# Minibinder variants against a Bacillaceae methyltransferase DNA binding domain protein

The target is the methylated-DNA-[protein]-cysteine S-methyltransferase DNA binding domain-containing protein from Bacillaceae.

Target sequence: MTQDFKQQVIQIVTSIPSGEWISYGDVAVLAGRPRAARAVSSILKREGDALPWHRVVAKGGRISIKEPELRRIQIQKLESEGLVISRSGAIM

Starting binder sequence: QPSKIPTPVPVFIPIGGGKYFVVLVPLTLDKFKKFIEEFKKKVKKDDEVQREALKFLERVYERYKERARRQ

In silico complex, binder last:
């Protein structure tokens, strides 16, 4: 039951192509629980680099991770895939 | 254009009980628009997941259309 949501999140996130992104809220919608964006974030933290977690961002393409090292890593990964990140921390 | 490399897009496959499998499929921009039109016809108005999924697909389509216009 909760395993269905987690498996859907994993499937959706694994399928995001390089150079694309989806918001946490939209992943939650696609996985069938529209209000469960925090659960998406938790799953991504637990799965770590087994998933392209860097391709999941806040609404509007905003980089919402506040921990400086993880934020820098996410931005570097997105830039290596051809995305441009503004000084305010949004994918352009 | 049939010669363009398809852009992967999410596709919702209903499995009953208000649940879906979501897969990314390669579609050209024209095929993506047709898919959205067909999905819109099947959306149940009282199903929040389906309504929000349609809004997501429309946002993705507009993003890809804008990219194609710039190229």
């Amino acid at each position: 039951m909760t395993q269905d949501f987690k498996q859907q999140v994993i499937q959706i996130v694994t399928s995001i192509p390089s150079g694309e992104w989806i918001s946490y809220g939209d992943v939650a919608v696609l996985a069938g629980r529209p209000r469960a964006a925090r659960a998406v974030s938790s799953i991504l933290k637990r799965e770590g680099d087994a998933l392209p977690w860097h391709r999941v961002v806040a609404k509007g393409g905003r980089i919402s991770i506040k921990e400086p090292e993880l934020r820098r890593i996410q931005i570097q990964k997105l830039e290596s895939e051809g995305l441009v990140i503004s000084r305010s921390g949004a994918i352009m | 254009q049939p010669s363009k490399i398809p852009t992967p897009v999410p596709v919702f496959i209903p499995i009953g009980g208000g649940k879906y499998f979501v897969v990314l499929v390669p579609l050209t921009l024209d095929k993506f628009k047709k898919f959205i039109e067909e999905f819109k016809k099947k959306v149940k108005k009282d199903d929040e997941v389906q309504r929000e999924a349609l809004k997501f697909l429309e946002r993705v389509y507009e993003r890809y259309k804008e990219r194609a216009r710039r190229q």

Every structure and every effect on binding described here comes from computation, not from an experiment.

## Mutant 1: Y20Q/F21M/R67E

Y20Q/F21M/R67E has lower predicted affinity than the starting design, which remains the baseline. On the binder's second strand, Y20 and F21 only graze target Q8, with F21 also near target Q11. On its second helix, R67 forms a salt bridge with target E20. The mutant has no reliable pose, but a glutamate facing another glutamate is a plausible cost.

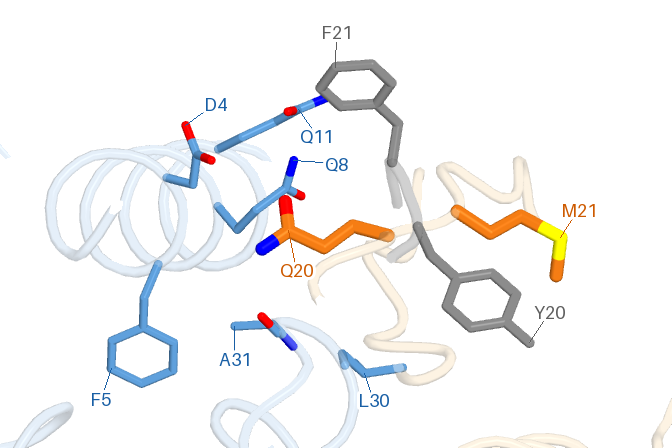
Y20Q and F21M laid onto the baseline pose near target Q8, Q11 and L30, with old side chains gray, new ones orange and target residues blue. These views use one predicted model apiece and draw its polar contacts as dashes; the text follows the consensus of the predictions, so the two can differ.

## Mutant 2: L24E/R63H

L24E/R63H comes out behind in the prediction. In the baseline, strand residue L24 rests against target S15, while helix residue R63 lies against target W21 and hydrogen-bonds to its backbone. The new contacts are uncertain. Histidine may be too short to keep that bond, and glutamate may bring an unpaired charge into the interface.

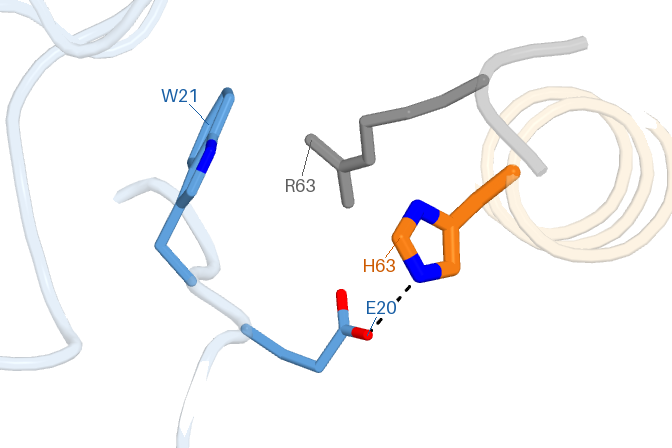
R63H beside target E20 and W21.

## Mutant 3: F12Y/R63K

With F12Y/R63K, predicted affinity is lower. Binder F12, on the first strand, makes a nonpolar contact with target L30, where tyrosine's hydroxyl may lack a partner. Lysine keeps the charge of binder R63 but lacks the flat guanidinium group that may suit target W21. Without a dependable pose, both explanations remain inferences.

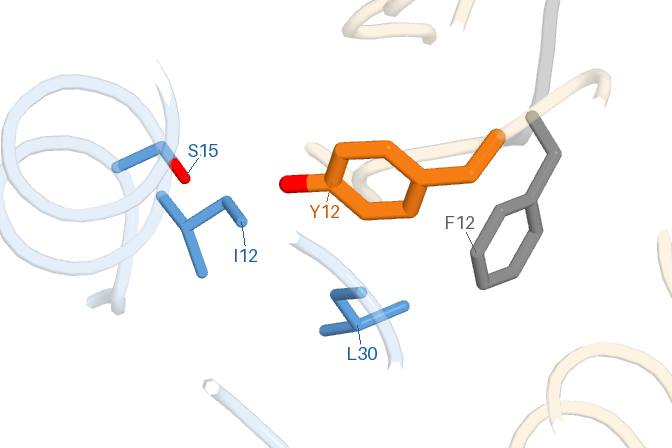
F12Y with target I12, S15 and L30.

## Mutant 4: P14E/Y20V/E52R

P14E/Y20V/E52R finishes about level in the prediction and is not carried forward. Binder P14, on the first strand, has no lasting target contact, Y20 only brushes target Q8, and helix residue E52 leans on target V29 without a salt bridge. These modest roles may explain why even a charge reversal is tolerated, although the mutant's placement is unresolved.

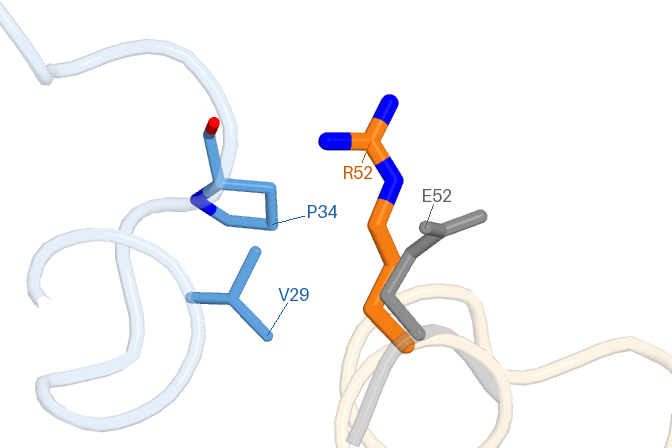
E52R overlaid on the baseline pose near target V29 and P34.

## Mutant 5: Y64N/R67N

Y64N/R67N lowers predicted affinity. Both original helix residues engage target E20, Y64 through packing and R67 through charge pairing. Asparagine is short and neutral, so it probably replaces neither interaction, though no trustworthy pose is available to show this.

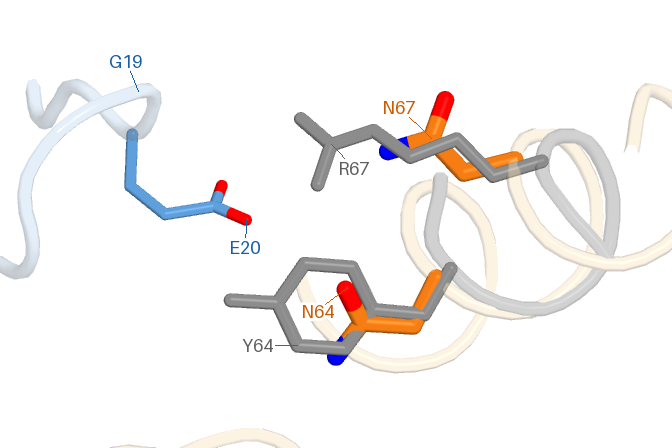
Y64N and R67N laid onto the baseline pose beside target G19 and E20.

## Mutant 6: L24H/E48I

L24H/E48I falls behind the baseline in the prediction. On the binder's second helix, E48 sits against target P34 and pairs with target R35. Isoleucine could keep the packing but cannot form the salt bridge, while histidine changes the shape and polarity presented to target S15. The mutant cannot be placed with confidence, and either substitution could be responsible.

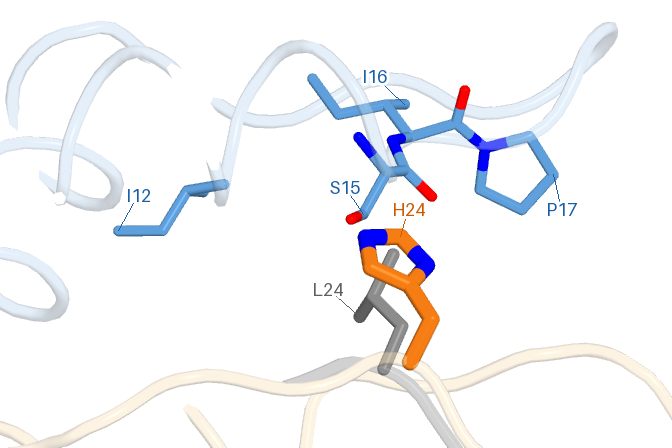
L24H superimposed on the baseline pose near target S15, I16 and P17.

## Mutant 7: E52R/K55R/F56V

For E52R/K55R/F56V, predicted affinity is lower. Binder F56 reaches from the second helix across target I22, D26 and L30, an area valine is probably too small to cover. Binder K55 has no steady contact, and E52R also appears in the roughly neutral mutant 4. That makes the lost ring the leading suspect, although F56V is not isolated and the new pose is uncertain.

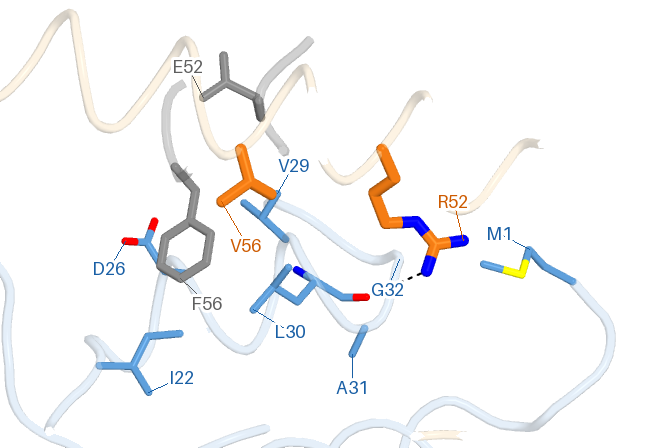
F56V and E52R with target I22, D26, V29 and L30.

## Mutant 8: F21Y/Y64N

The prediction puts F21Y/Y64N behind the baseline. Binder F21 makes only glancing contact with target Q8 and Q11, whereas Y64 lies against target E20. The mutant's own contacts are unresolved. Sharing Y64N with mutant 5 suggests that this ring is useful, but both mutants carry a second substitution.

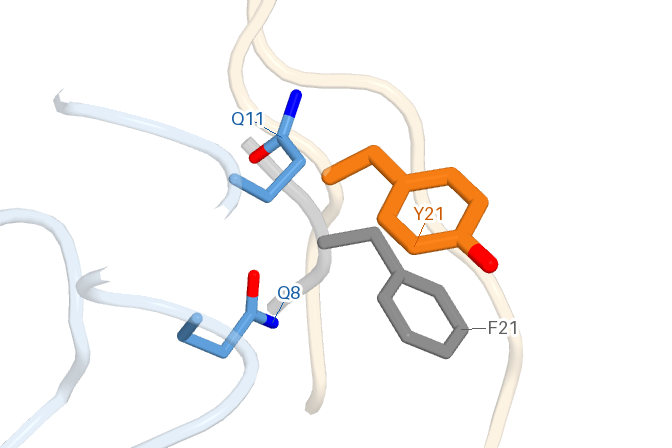
F21Y beside target Q8 and Q11.

## Mutant 9: Y20H/R59Y

Y20H/R59Y gives lower predicted affinity. Binder R59, on the second helix, forms a salt bridge with target D26 that neutral tyrosine cannot reproduce. Since binder Y20 hardly reaches the target in this baseline, the missing charge seems the likelier cause, with no firm pose to confirm it.

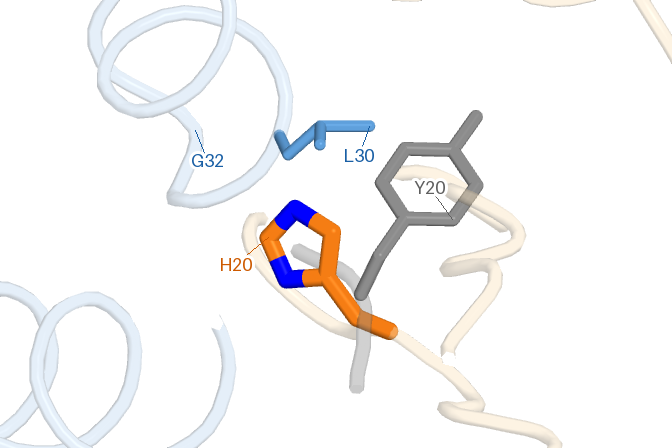
Y20H laid onto the baseline pose near target L30 and G32.

## Mutant 10: V22N/R59G

V22N/R59G comes out behind in the prediction. Binder V22, on the second strand, contacts target I12 and hydrogen-bonds through its backbone to target Q11. Asparagine could keep that bond but is a poor partner for isoleucine. Glycine removes the salt bridge to target D26 and may loosen the binder's helix. The modelled complex is too uncertain to distinguish these possibilities.

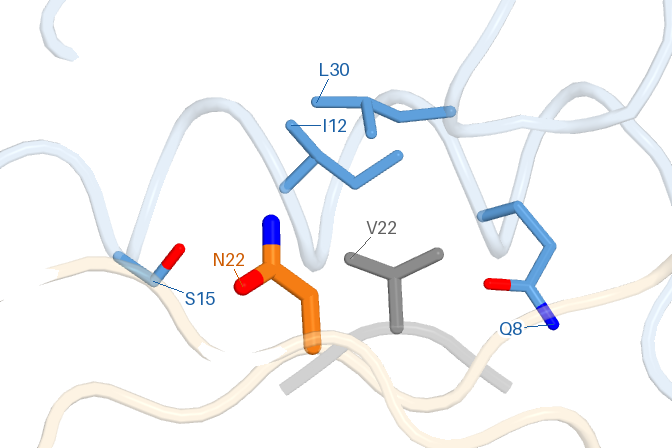
V22N among target Q8, I12, S15 and L30.

## Mutant 11: E48I/F56S/R63L

With E48I/F56S/R63L, predicted affinity drops. The substitutions remove groups used along the binder's second helix: the carboxylate paired with target R35, the ring covering target I22 and L30, and the hydrogen-bond donor to target W21. No convincing pose emerges, and any of these losses could contribute.

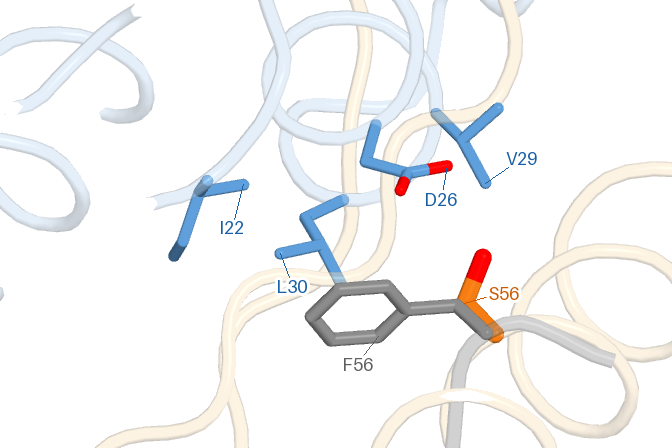
F56S overlaid on the baseline pose with target I22, D26, V29 and L30.

## Mutant 12: F12W/K19R

F12W/K19R trails the baseline in the prediction. Binder K19, on the second strand, pairs with target D4, and arginine keeps the charge needed for that. Tryptophan may be too bulky for the space binder F12 occupies beside target L30, but the pose is unreliable and the contacts do not settle the cause.

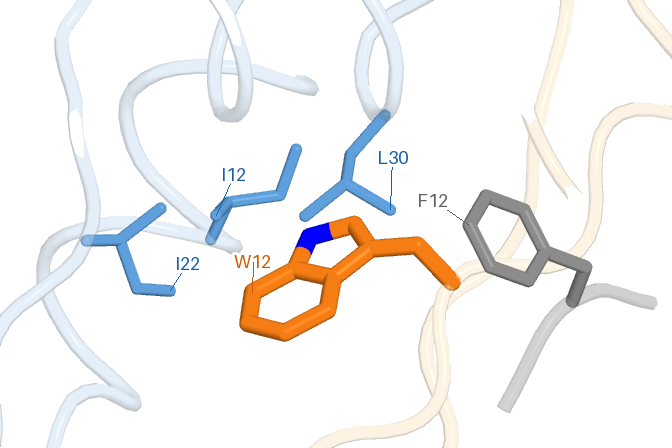
F12W laid onto the baseline pose near target I12, I22 and L30.

## Mutant 13: F12I/K19E

F12I/K19E has lower predicted affinity. Glutamate puts a like charge where binder K19 pairs with target D4, and isoleucine offers target L30 a branched side chain in place of a flat ring. Repulsion and altered packing are both plausible, although the new contacts cannot be assigned.

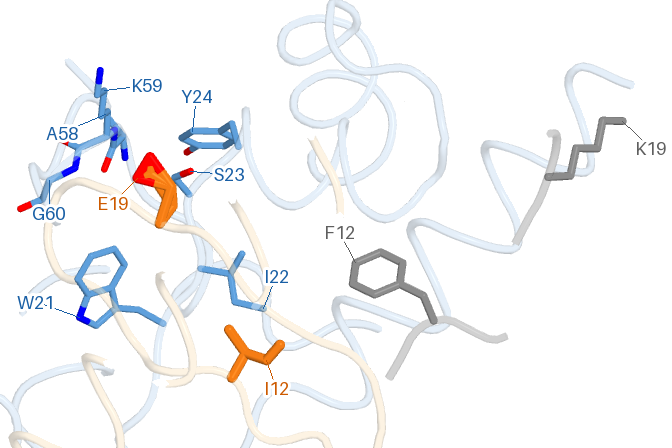
F12I and K19E with target W21, I22, Y24 and K59.

## Mutant 14: F12P/K19P

F12P/K19P comes out far ahead in the prediction and becomes the baseline. Binder P12 retains the contact with target L30, while P19 trades the salt bridge to target D4 for packing against target Q8 and A31.

The binder's second strand also gains contacts elsewhere. Y20 now rests on target L30 and forms a backbone-to-backbone hydrogen bond with it, and the backbone of binder V22 bonds to target S15. Proline restricts backbone geometry, so one or both substitutions may settle the strands against the target. Their separate contributions are unknown.

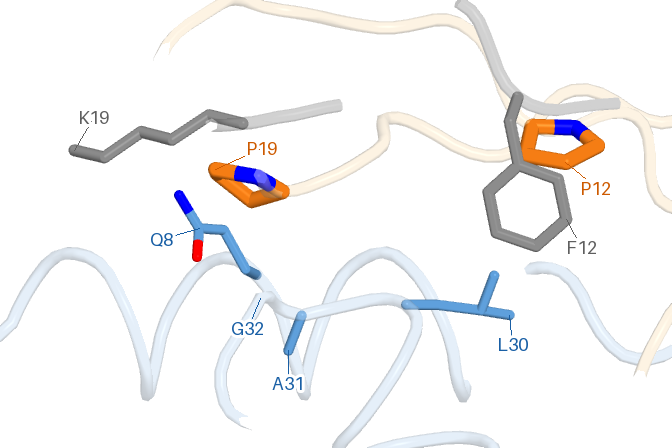
K19P and F12P near target Q8, L30, A31 and G32, with the old binder laid onto the new pose.

## Mutant 15: Y20L/F21N/R63Y

Y20L/F21N/R63Y has much lower predicted affinity than the F12P/K19P baseline. There, binder Y20 lies against target L30 and F21 against target Q11, while R63 both bonds to target W21 and pairs with target E20. The mutant has no dependable pose, but removing two rings and a positive charge probably disturbs the strand and helix contacts together.

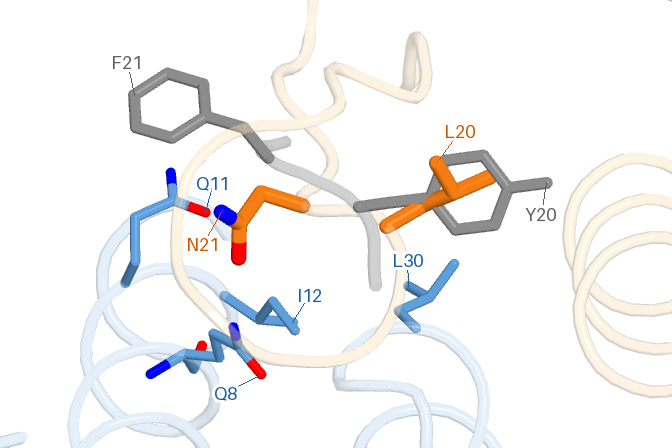
Y20L and F21N superimposed on the baseline pose near target Q8, Q11, I12 and L30.

## Mutant 16: F21P/V49I

F21P/V49I lands far behind in the prediction. On the binder's second helix, I49 contacts target G32 and P34 just as valine does. Binder P21 only skims target Q8 and Q11, and V22 loses its packing against target S15, although Y64 gains a hydrogen bond to target E20. The losses cluster on the strand, suggesting that proline here removes useful surface or distorts the backbone. A cost from V49I is not excluded.

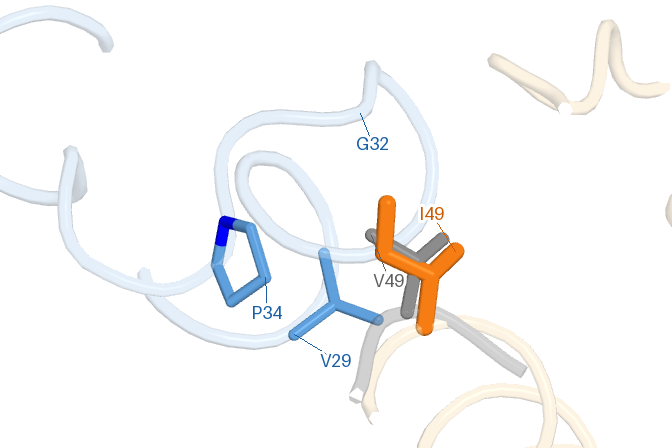
V49I beside target V29, G32 and P34.

## Mutant 17: P19D/Y20A/E52L

For P19D/Y20A/E52L, predicted affinity is much lower. Aspartate replaces the proline resting on target Q8 and A31 and may repel target D4. Alanine removes the ring beside target L30, while leucine seems chemically compatible with target V29. The strand substitutions therefore look more suspect, though the mutant's position is unresolved.

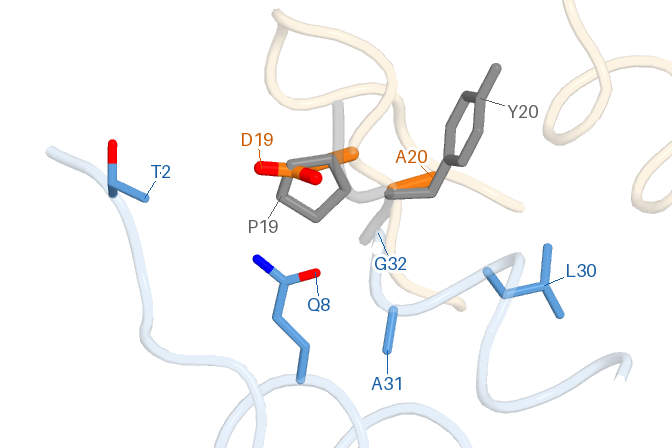
P19D and Y20A with target Q8, L30, A31 and G32.

## Mutant 18: P19H/E52V/R67Y

The prediction places P19H/E52V/R67Y far behind the baseline. The binder adopts a different pose, in which V52 touches target D26 and L30 as well as V29. Neither H19 nor Y67 holds a steady contact, so their positions lose the packing against target Q8 and A31 and the salt bridge to target E20. Extra contact in the middle apparently fails to offset those losses.

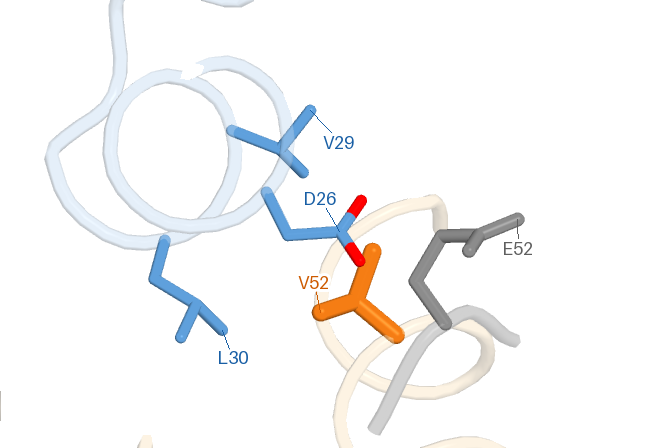
E52V near target D26, V29 and L30, with the old binder laid onto the new pose.

## Mutant 19: P19K/L24W/A53I

With P19K/L24W/A53I, predicted affinity is higher, and all three substitutions are kept. Binder K19 restores the salt bridge to target D4 while touching target Q8. Where leucine meets only target S15 and P17, W24 also covers target I16, E20 and I22, and hydrogen-bonds to target S15, including its backbone. On the second helix, I53 presses against target L30, which alanine scarcely reaches.

Elsewhere, binder Y20 gains a backbone hydrogen bond to target Q8 but stops packing against target L30. Binder V22 exchanges its contacts with target S15 for packing against target L30, and Y64 bonds to target E20. Larger side chains plausibly fill unused space, but no single substitution can take the credit.

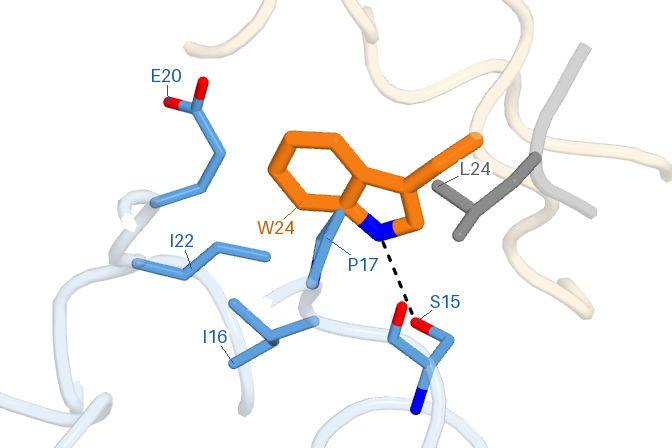
L24W with target S15, I16, P17, E20 and I22.

## The final design: F12P/L24W/A53I

Mutant 19 is the best of the series, with predicted affinity far higher than the start. Position 19 is lysine again, leaving three net substitutions.

Final binder sequence: QPSKIPTPVPVPIPIGGGKYFVVWVPLTLDKFKKFIEEFKKKVKKDDEVQREILKFLERVYERYKERARRQ

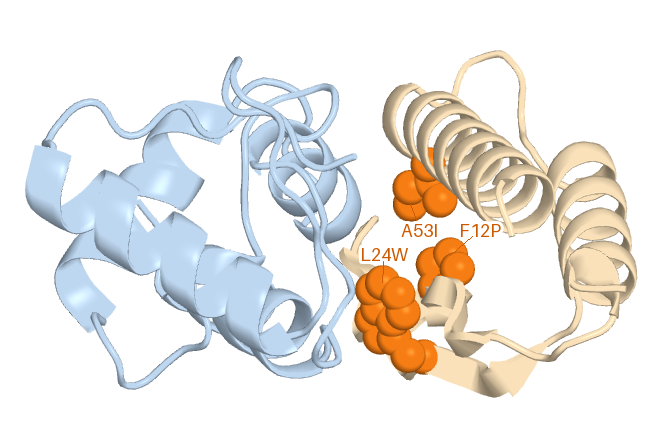
The whole final complex, with the target pale blue, the binder pale orange and side chains that differ from the start as orange spheres.

## What the predictions favor

The predictions favor a binder that surrounds target L30 and its neighbors I12 and I22 with nonpolar side chains: valine at binder position 22, isoleucine at 53 and phenylalanine at 56. Tryptophan at 24 extends this cover toward target S15 and P17 and adds hydrogen bonding. The second strand also attaches through the backbones of Y20 and V22, with F21 against target Q11. Proline at binder position 12 is present in both improved designs.

Around this center, the favored charges complement the target: binder K19 with target D4, E48 with target R35, R59 with target D26 and R67 with target E20. The first pair appears dispensable, since proline also serves at 19. Binder V49 supplies nonpolar contact at target P34, R63 a long hydrogen-bond donor at target W21, and Y64 a ring and hydroxyl at target E20.

Every mutant combines substitutions, so preferences at single positions remain inferences. Within that limit, the predictions argue against shrinking binder F56 or Y64, replacing the arginines at 59, 63 and 67, placing an acid at 19 or 24, making 22 polar, or putting proline at 21.